Sequential Mutations in a Minibinder Against a Putative AsnC Family Transcriptional Regulator

The surface covered by the binder is a largely greasy patch with a charged rim. On the target, a putative AsnC family transcriptional regulator from Sphingomonadales, it combines a helix carrying Phe115, Asp116, Leu118, Ser119, Leu122 and Leu123, the loop from Ile129 to Ile132, and the strand from Arg133 to Asp142. Arg103 and Glu75 lie close to one edge. The 91-residue minibinder meets the helix with its first helix (Tyr2, Ile3) and its long second helix (Ile71 to Val82). A loop (Leu58 to Gln62) and a strand (Leu50, Phe53) run along the target's strand. Structures and effects on binding alike are computed, inferred from a structure prediction model's view of the interface; none is measured.

Target sequence: MTQSFNFDATDRSIVELLRQNGRATNQQIAETLGLTATTVSSRIKRMEDANQLRVVAVSDFAAHGFNFLMEVAIEVDGRPASEVGEELAGFPEVFAVHLVTGRYDIDMLVALKDFDDLSHLLLDKFSKISGIRSMTPAIVVDIIKYQFDIAPIEG

Starting binder sequence: SYIDEIEEQFETSLEVTKEGDGVYRATVVAVDKDGKDFPFIFNVVIEGNLVFFQAEGLELRQDDPDFIKNIMAWLVALRRTVEAVEEIMNQ

Computed backbone of the complex, before any changes:
Amino acid sequence: MTQSFNFDATDRSIVELLRQNGRATNQQIAETLGLTATTVSSRIKRMEDANQLRVVAVSDFAAHGFNFLMEVAIEVDGRPASEVGEELAGFPEVFAVHLVTGRYDIDMLVALKDFDDLSHLLLDKFSKISGIRSMTPAIVVDIIKYQFDIAPIEG
Amino acid sequence: SYIDEIEEQFETSLEVTKEGDGVYRATVVAVDKDGKDFPFIFNVVIEGNLVFFQAEGLELRQDDPDFIKNIMAWLVALRRTVEAVEEIMNQ
């Protein structure tokens, strides 16, 4: 039996707010859209359930268009980590680059459409950057929470 | 496709072991044309509609003489693991 999910204008508004604002809580989304936090939570839950079914359908047959995030941890050697990070930030697939402390020097997020894009990014682009000692990729299949606590946006 | 061309350079084997409720371990070995093994371990957690993949001990080192093959083998191993998870979720 094929399951279906009706994705209405309210659902689209919730997704757009989450896409635009990494600090958005269910309460903040509700206030912006004139909904209750409970309505937002149940809409997100329903969309997550439908996304699981959509992911299964997308990966079944065409083997195309799985959209996913990849987190890549980078060890830097022989160059300032900031210089390597700026070079990585120049790729359109890379949408977040953080200089970090600990085991790694850089942690970044990469948006991918399919395995061909992933293959080209790693083999033809990242592998050729000077100063990358190691890459440790992880696939992010869902973002449970994403919240940016940064200074208020100025108009 | 590019990934199909990469996959043709390896023969792969996959074993999935259930570690707990919704918790699986995928062991994938990609073998190149010279018979060299490239083993990978993915820890897979399925919670409701969400699937998490964590590559155990994966580090793609640029100073490794097999750096490029490690990347290619990892790509193949990941693709096979995604296919296996799809089968599990469809059962």
């Amino acid at each position: 039996m094929t399951q279906s999910f009706n994705f209405d204008a309210t659902d689209r508004s919730i997704v757009e707010l989450l896409r635009q604002n990494g600090r958005a809580t269910n309460q903040q989304i509700a206030e912006t859209l004139g909904l209750t936090a409970t309505t937002v939570s149940s809409r997100i839950k329903r969309m997550e359930d439908a996304n699981q079914l959509r992911v299964v359908a997308v990966s079944d047959f065409a083997a195309h268009g799985f959209n996913f995030l990849m987190e890549v941890a980078i060890e830097v050697d022989g160059r300032p980590a900031s210089e390597v990070g700026e070079e990585l930030a120049g790729f359109p697939e890379v949408f977040a680059v953080h200089l970090v402390t600990g085991r790694y020097d850089i942690d970044m997020l990469v948006a991918l459409k399919d395995f061909d894009d992933l293959s080209h990014l790693l083999l033809d682009k990242f592998s050729k950057i000077s100063g990358i000692r190691s890459m440790t990729p992880a696939i992010v299949v869902d973002i449970i929470k994403y919240q940016f606590d940064i200074a208020p946006i100025e108009g | 496709s590019y990934i199909d061309e990469i996959e043709e350079q390896f023969e792969t084997s996959l074993e999935v072991t259930k570690e707990g409720d919704g918790v699986y371990r995928a062991t994938v070995v990609a073998v190149d044309k010279d018979g060299k093994d490239f083993p990978f371990i993915f820890n897979v957690v399925i919670e409701g509609n969400l699937v998490f993949f964590q590559a155990e001990g994966l580090e793609l080192r640029q100073d490794d003489p097999d750096f490029i093959k490690n990347i290619m083998a990892w790509l193949v191993a990941l693709r096979r693991t995604v296919e296996a998870v799809e089968e599990i979720m469809n059962q």

Each mutant below is built on the working design, the best one so far, and replaces it only if it ranks higher.

1. Per the model, binding after S1A/R61E, relative to the working design, moves downward. Binder residue 1 sits at the chain start and only grazes target Asp116, as serine or as alanine. Residue 61 is in the loop, where Arg61 lies near the like-charged Arg133 of the target. Glu61 makes only slight contact with target Arg133 and Ser134. On charge alone, glutamate should suit Arg133 better, so the contacts do not explain the drop. The starting design remains the working design.

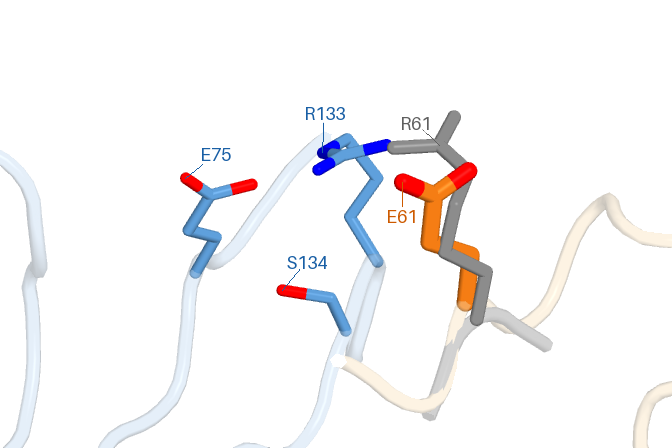
R61E in the binder loop, with the old side chain gray, the new one orange, and target residues Glu75, Arg133 and Ser134 blue. In every panel, a dashed line is a polar contact in that particular model; a bond that most other predictions lack is treated as absent in the text.

2. What happens to predicted binding with S1D/L50I/E59G is that it goes down. Asp1 now sits near target Asp116, and the two negative charges probably repel. In the strand, Ile50 loses the contact that Leu50 makes with target Asp142. In the loop, Gly59 gives up Glu59's salt bridge with target Arg103 and its hydrogen bond to Ser134, though also its closeness to the like-charged Glu75. The binder shifts, and Leu58 leaves target Pro137. The three mutations cannot be separated, and none is kept.

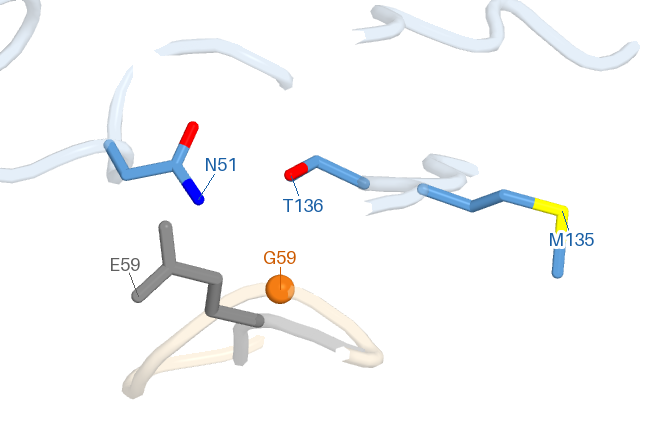
E59G, with the old binder laid onto the new pose and target residues Asn51, Met135 and Thr136 drawn.

3. Introduced into the binder, V45E/F52S/Q62R gives a predicted affinity that is improved. Residue 45 touches nothing on the target before or after, and residue 52 only brushes target Val141 in either form. The visible change is in the loop: Arg62 keeps Gln62's side-chain hydrogen bonds to the backbone of target Ser127 and Ile129, adds one to Ile132, and lies against Arg133. Neighboring binder Arg61 also gains a salt bridge with target Glu75. A longer polar side chain plausibly suits this exposed backbone, although the mutations are not tested singly. All three enter the working design.

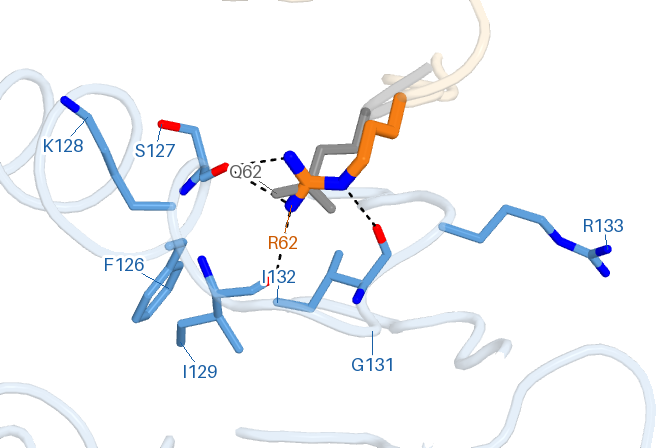
Q62R in the binder loop, with target residues Phe126, Ser127, Lys128, Ile129, Gly131, Ile132 and Arg133 drawn.

4. Per the model, binding after Y2L/F67Y, relative to the working design, moves upward. On the first helix, Leu2 keeps its backbone hydrogen bond to target Asp116 and its contacts with Ser119 and His120, but loses Tyr2's hydrogen bond to Asp124 and its packing on Leu123. On the second helix, Tyr67 covers target Ser127 and Met135 just as Phe67 did. The binder resettles: Ile3 reaches Asp116, Leu50 reaches Val58, and Asn49 pairs backbone to backbone with Ile143. These added contacts may account for the gain, but which mutation brings them is unclear. Both are carried forward.

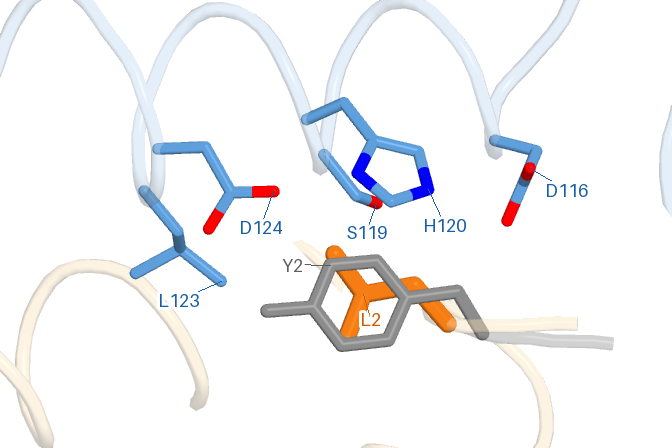
Y2L, with the old binder laid onto the new pose and target residues Asp116, Ser119, His120, Leu123 and Asp124 drawn.

5. What happens to predicted binding with S1T/Q54I/E59G is that it goes down. Thr1 still rests on target Asp116, and residue 54, in the strand, only brushes Ala138 before and after. Gly59 again lacks the salt bridge with target Arg103. Elsewhere, Ile3 loses its backbone hydrogen bond to Asp116, while Asn49 and Val51 lose their hold on Ile143. Those scattered losses are the likeliest reason for the decline, with no single mutation identified as the cause. The working design is unchanged.

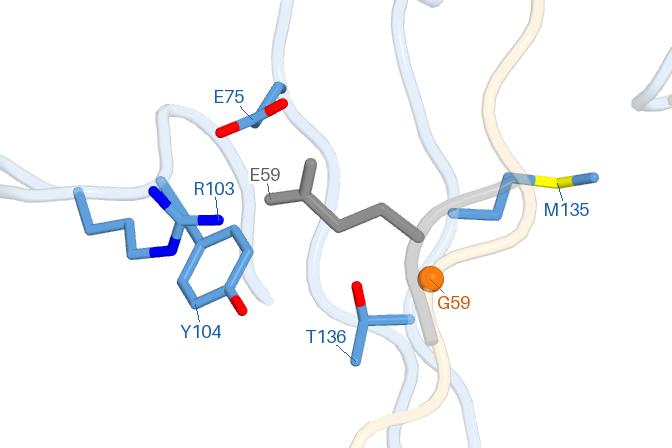
E59G in the binder loop, with target residues Glu75, Arg103, Tyr104, Met135 and Thr136 drawn.

6. Introduced into the binder, S1K/I6Y/F53S gives a predicted affinity that is severely compromised. Tyr6, on the first helix, still packs against target Leu123, as Ile6 did. Phe53, in the strand, pairs with the backbone of target Ile139 and covers Val141; Ser53 holds on to neither. Ile3 and Asn49 also lose contacts with Asp116 and Ile143. A small polar serine is probably a poor substitute for a large aromatic ring beside Val141, but the other two mutations may contribute. None is kept.

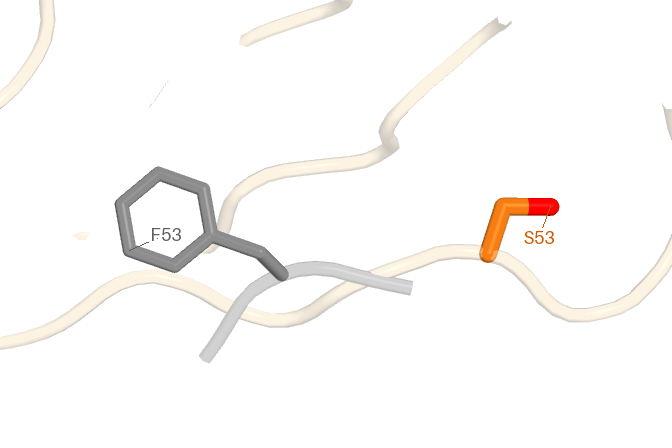
F53S in the binder strand, with the old binder laid onto the new pose and no target residue close enough to be drawn.

7. Per the model, binding after I3K/R79L, relative to the working design, moves sharply downward. Both positions face target Phe115, one from each binder helix. Lys3 keeps that contact and its backbone hydrogen bond to Asp116, but no longer packs on Asp116; Leu79 stays against Phe115. The binder shifts, and Leu50, Phe53 and Leu75 lose contacts with target Val58, Val141 and Leu122. A charged lysine is probably less at home than isoleucine beside an aromatic ring, though R79L could share the blame. The working design stands.

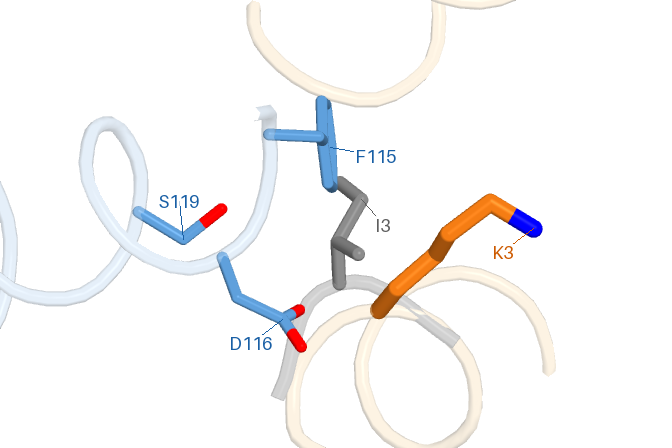
I3K on the first binder helix, with target residues Phe115, Asp116 and Ser119 drawn.

8. What happens to predicted binding with L60F/Y67F is that it goes down. In the loop, Phe60 keeps its backbone pairing with target Met135 and its contact with Pro137, but loses Leu60's packing on Met135. Phe67 touches the same Ser127 and Met135 as Tyr67. In the strand region, Asn49 and Val51 lose their backbone pairing with Ile143 and Val141. The larger ring at position 60 may fit less well, but the pair leaves this open. Leu60 and Tyr67 stay.

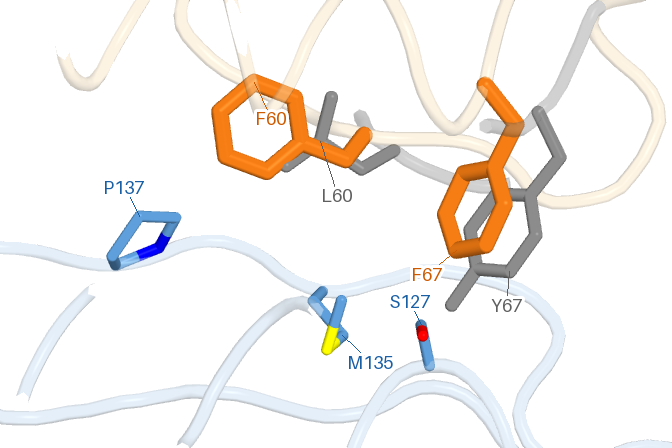
L60F and Y67F in the binder, with target residues Ser127, Met135 and Pro137 drawn.

9. Introduced into the binder, L50F/L75A/E86R gives a predicted affinity that is severely compromised. Phe50 keeps target Asp142 but loses Val58 and Val140. On the second helix, Leu75 fills a site formed by target Leu118, Ser119, Leu122 and Leu123, whereas Ala75 makes only glancing contact. Arg86, near the helix's far end, merely brushes target Phe61, His64 and Gly65. Backbone pairing by Asn49 and Val51 disappears too. Alanine is probably too small to cover this greasy site, though three mutations act together. None is carried forward.

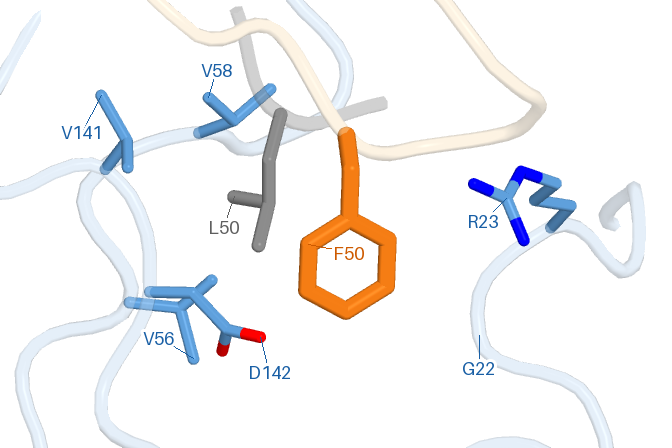
L50F in the binder strand, with the old binder laid onto the new pose and target residues Gly22, Arg23, Val56, Val58, Val141 and Asp142 drawn.

10. Per the model, binding after R79W/E86K, relative to the working design, moves sharply downward. Trp79 still packs on target Phe115, as Arg79 does, and residue 86 has no steady target contact as either glutamate or lysine. The visible losses lie elsewhere: Ile3 leaves Asp116, and the backbone pairings of Asn49 with Ile143 and Val51 with Val141 are gone. The direct contacts of the mutated residues do not explain so large a fall. Arg79 and Glu86 are retained.

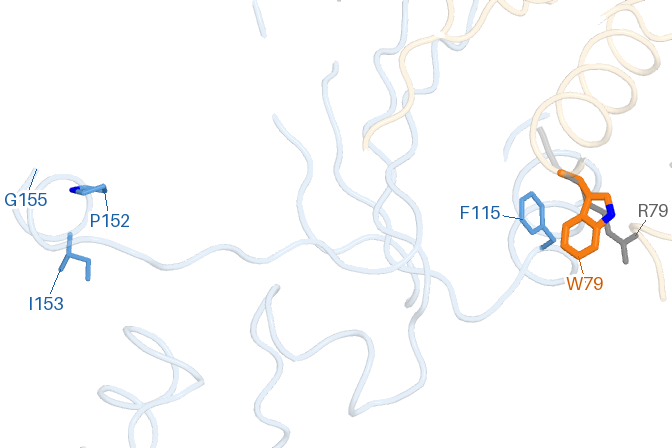
R79W on the second binder helix, with target residues Phe115, Pro152, Ile153 and Gly155 drawn.

11. What happens to predicted binding with L2Y/I3V/R61I is that it goes down by a large margin. Tyr2 recovers the hydrogen bond to target Asp124 and the packing on Leu123. Val3 keeps Phe115 and its backbone hydrogen bond to Asp116 but loses its packing on Asp116, and Ile61 cannot form Arg61's salt bridge with target Glu75. Strand contacts with Ile143, Val58 and Val141 also go. Valine's smaller size may leave position 3 underfilled, but the share of each mutation is unknown. The working design is unchanged.

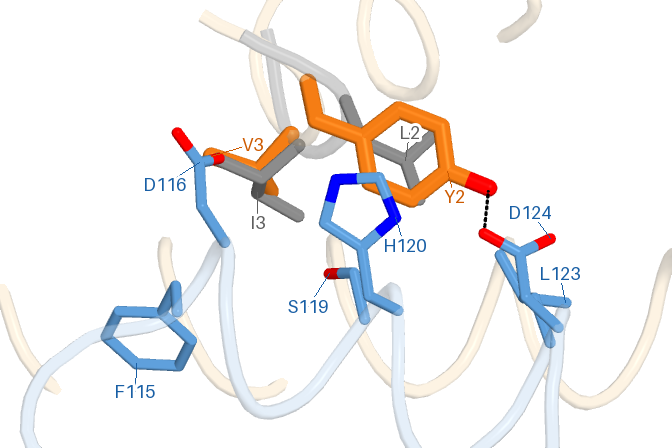
L2Y and I3V on the first binder helix, with target residues Phe115, Asp116, Ser119, His120, Leu123 and Asp124 drawn.

12. Introduced into the binder, I6V/R62Q gives a predicted affinity that is severely compromised. Val6 only grazes target Leu123, where Ile6 packs firmly; being smaller, it probably covers less of that leucine. Gln62 keeps the backbone pairing with target Arg133 and gains contact with Ile132. Farther away, Asn49, Leu50 and Val51 lose contacts with Ile143 and Val58. How the harm divides between the two mutations is not resolved, and neither is kept.

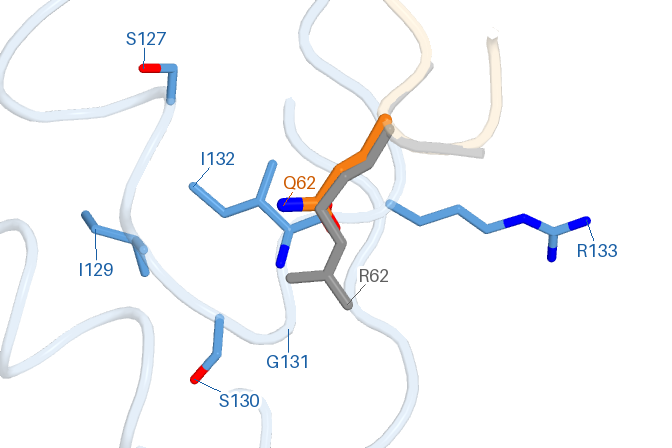
R62Q in the binder loop, with target residues Ser127, Ile129, Ser130, Gly131, Ile132 and Arg133 drawn.

13. Per the model, binding after E59A/E86A/M89I, relative to the working design, moves upward. Ala59 gives up the salt bridge with target Arg103, along with the nearness to like-charged Glu75, and Arg61 loses its own bridge to Glu75. On the second helix, Ala86 now packs on target Ile143 and Gln147, where Glu86 had no steady contact. Ile89 stays on Ile143, and Val82 gains Tyr146. A small uncharged residue at 86 plausibly suits the greasy Ile143, though the three mutations are tested only together. All three join the working design.

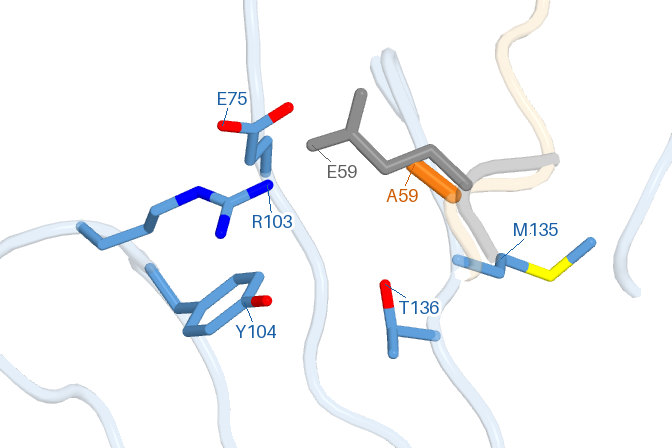
E59A in the binder loop, with target residues Glu75, Arg103, Tyr104, Met135 and Thr136 drawn.

14. What happens to predicted binding with L2K/R62A/I68M is that it stays about where it was. Lys2 keeps Leu2's contacts and adds a salt bridge with target Asp124. Ala62 loses Arg62's side-chain hydrogen bond to the backbone of Ile129 but keeps the pairing with Arg133. Met68, on the second helix, packs on target Leu123 and Ser127, which Ile68 only brushed. Against this, Ile3, Trp74 and Leu75 each lose a contact. Gains and losses may simply offset each other. The working design is not replaced.

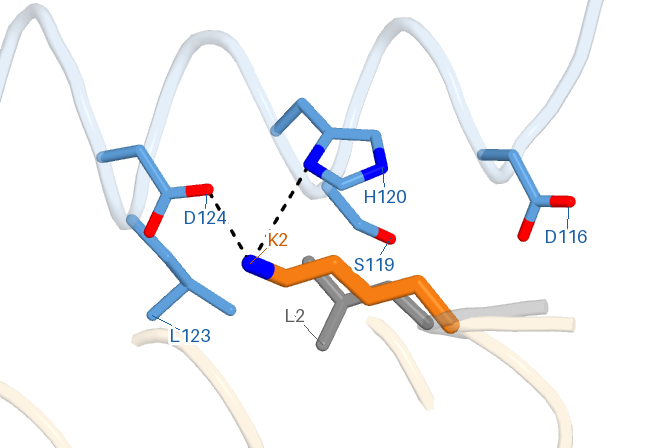
L2K on the first binder helix, with target residues Asp116, Ser119, His120, Leu123 and Asp124 drawn.

15. Introduced into the binder, S1K/N49V/L75R gives a predicted affinity that is severely compromised. Lys1 loses its slight touch on target Asp116, and Val49 keeps Asn49's contacts. Arg75 exchanges Leu75's packing on target Leu118, Leu122 and Leu123 for a salt bridge with Asp116 and a hydrogen bond to Ser119. The binder shifts, and Leu2 and Ile3 lose their backbone hydrogen bonds to Asp116. A charged side chain is probably a poor match for the leucines, even with Asp116 nearby, though the other mutations are not excluded. None is kept.

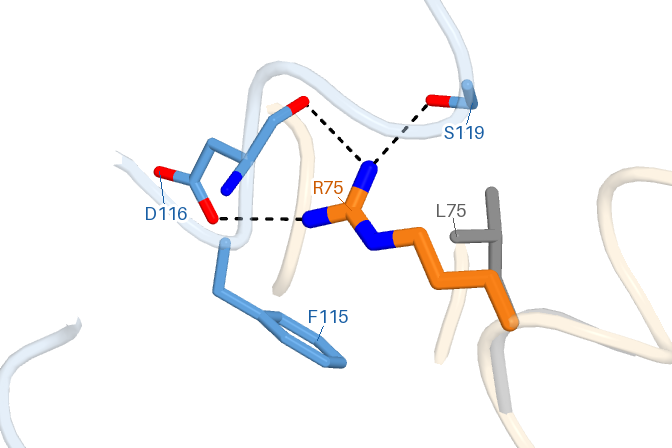
L75R on the second binder helix, with the old binder laid onto the new pose and target residues Phe115, Asp116 and Ser119 drawn.

The best design overall is the one reached with E59A/E86A/M89I. It also carries V45E/F52S/Q62R and Y2L/F67Y, is predicted to bind far better than the starting design, and has a confidently modelled interface.

Final binder sequence: SLIDEIEEQFETSLEVTKEGDGVYRATVVAVDKDGKDFPFIFNVEIEGNLVSFQAEGLALRRDDPDYIKNIMAWLVALRRTVEAVAEIINQ

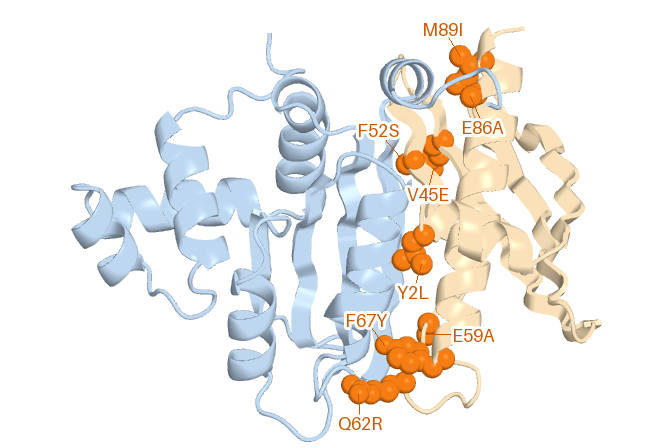
The whole final complex, with the target pale blue, the binder pale orange, and side chains that differ from the start shown as orange spheres.

Taken together, the predictions favor a binder that fills the greasy helix face of this target and keeps its strand pairing intact. On the binder's first helix, isoleucine is favored at positions 3 and 6, against Phe115 and Leu123; every replacement tried there belongs to a mutant that falls far. Position 2 looks more tolerant, since its backbone holds Asp116 with tyrosine, leucine or lysine.

On the second helix, position 75 calls for leucine over Leu118, Leu122 and Leu123, with alanine too small and arginine too polar. Arginine is favored at 79, for reasons the contacts leave open. Alanine at 86 accompanies a gain, while arginine and lysine there accompany large losses.

In the strand, leucine at 50 and phenylalanine at 53 are the favored fillers. Backbone pairing of residues 49 and 51 with Ile143 and Val141 deserves protection, as many of the weaker mutants lose some of it. In the loop, leucine at 60 and arginine at 61 are favored, and arginine at 62 arrives with a gain, though alanine may serve. At 59, alanine appears in an improved mutant and glycine in two weaker ones, so the salt bridge to Arg103 seems dispensable.

The changes to avoid are charge or lost bulk against the target's leucines and Phe115, and a negative charge beside Asp116. Because every mutant combines mutations, these preferences remain provisional.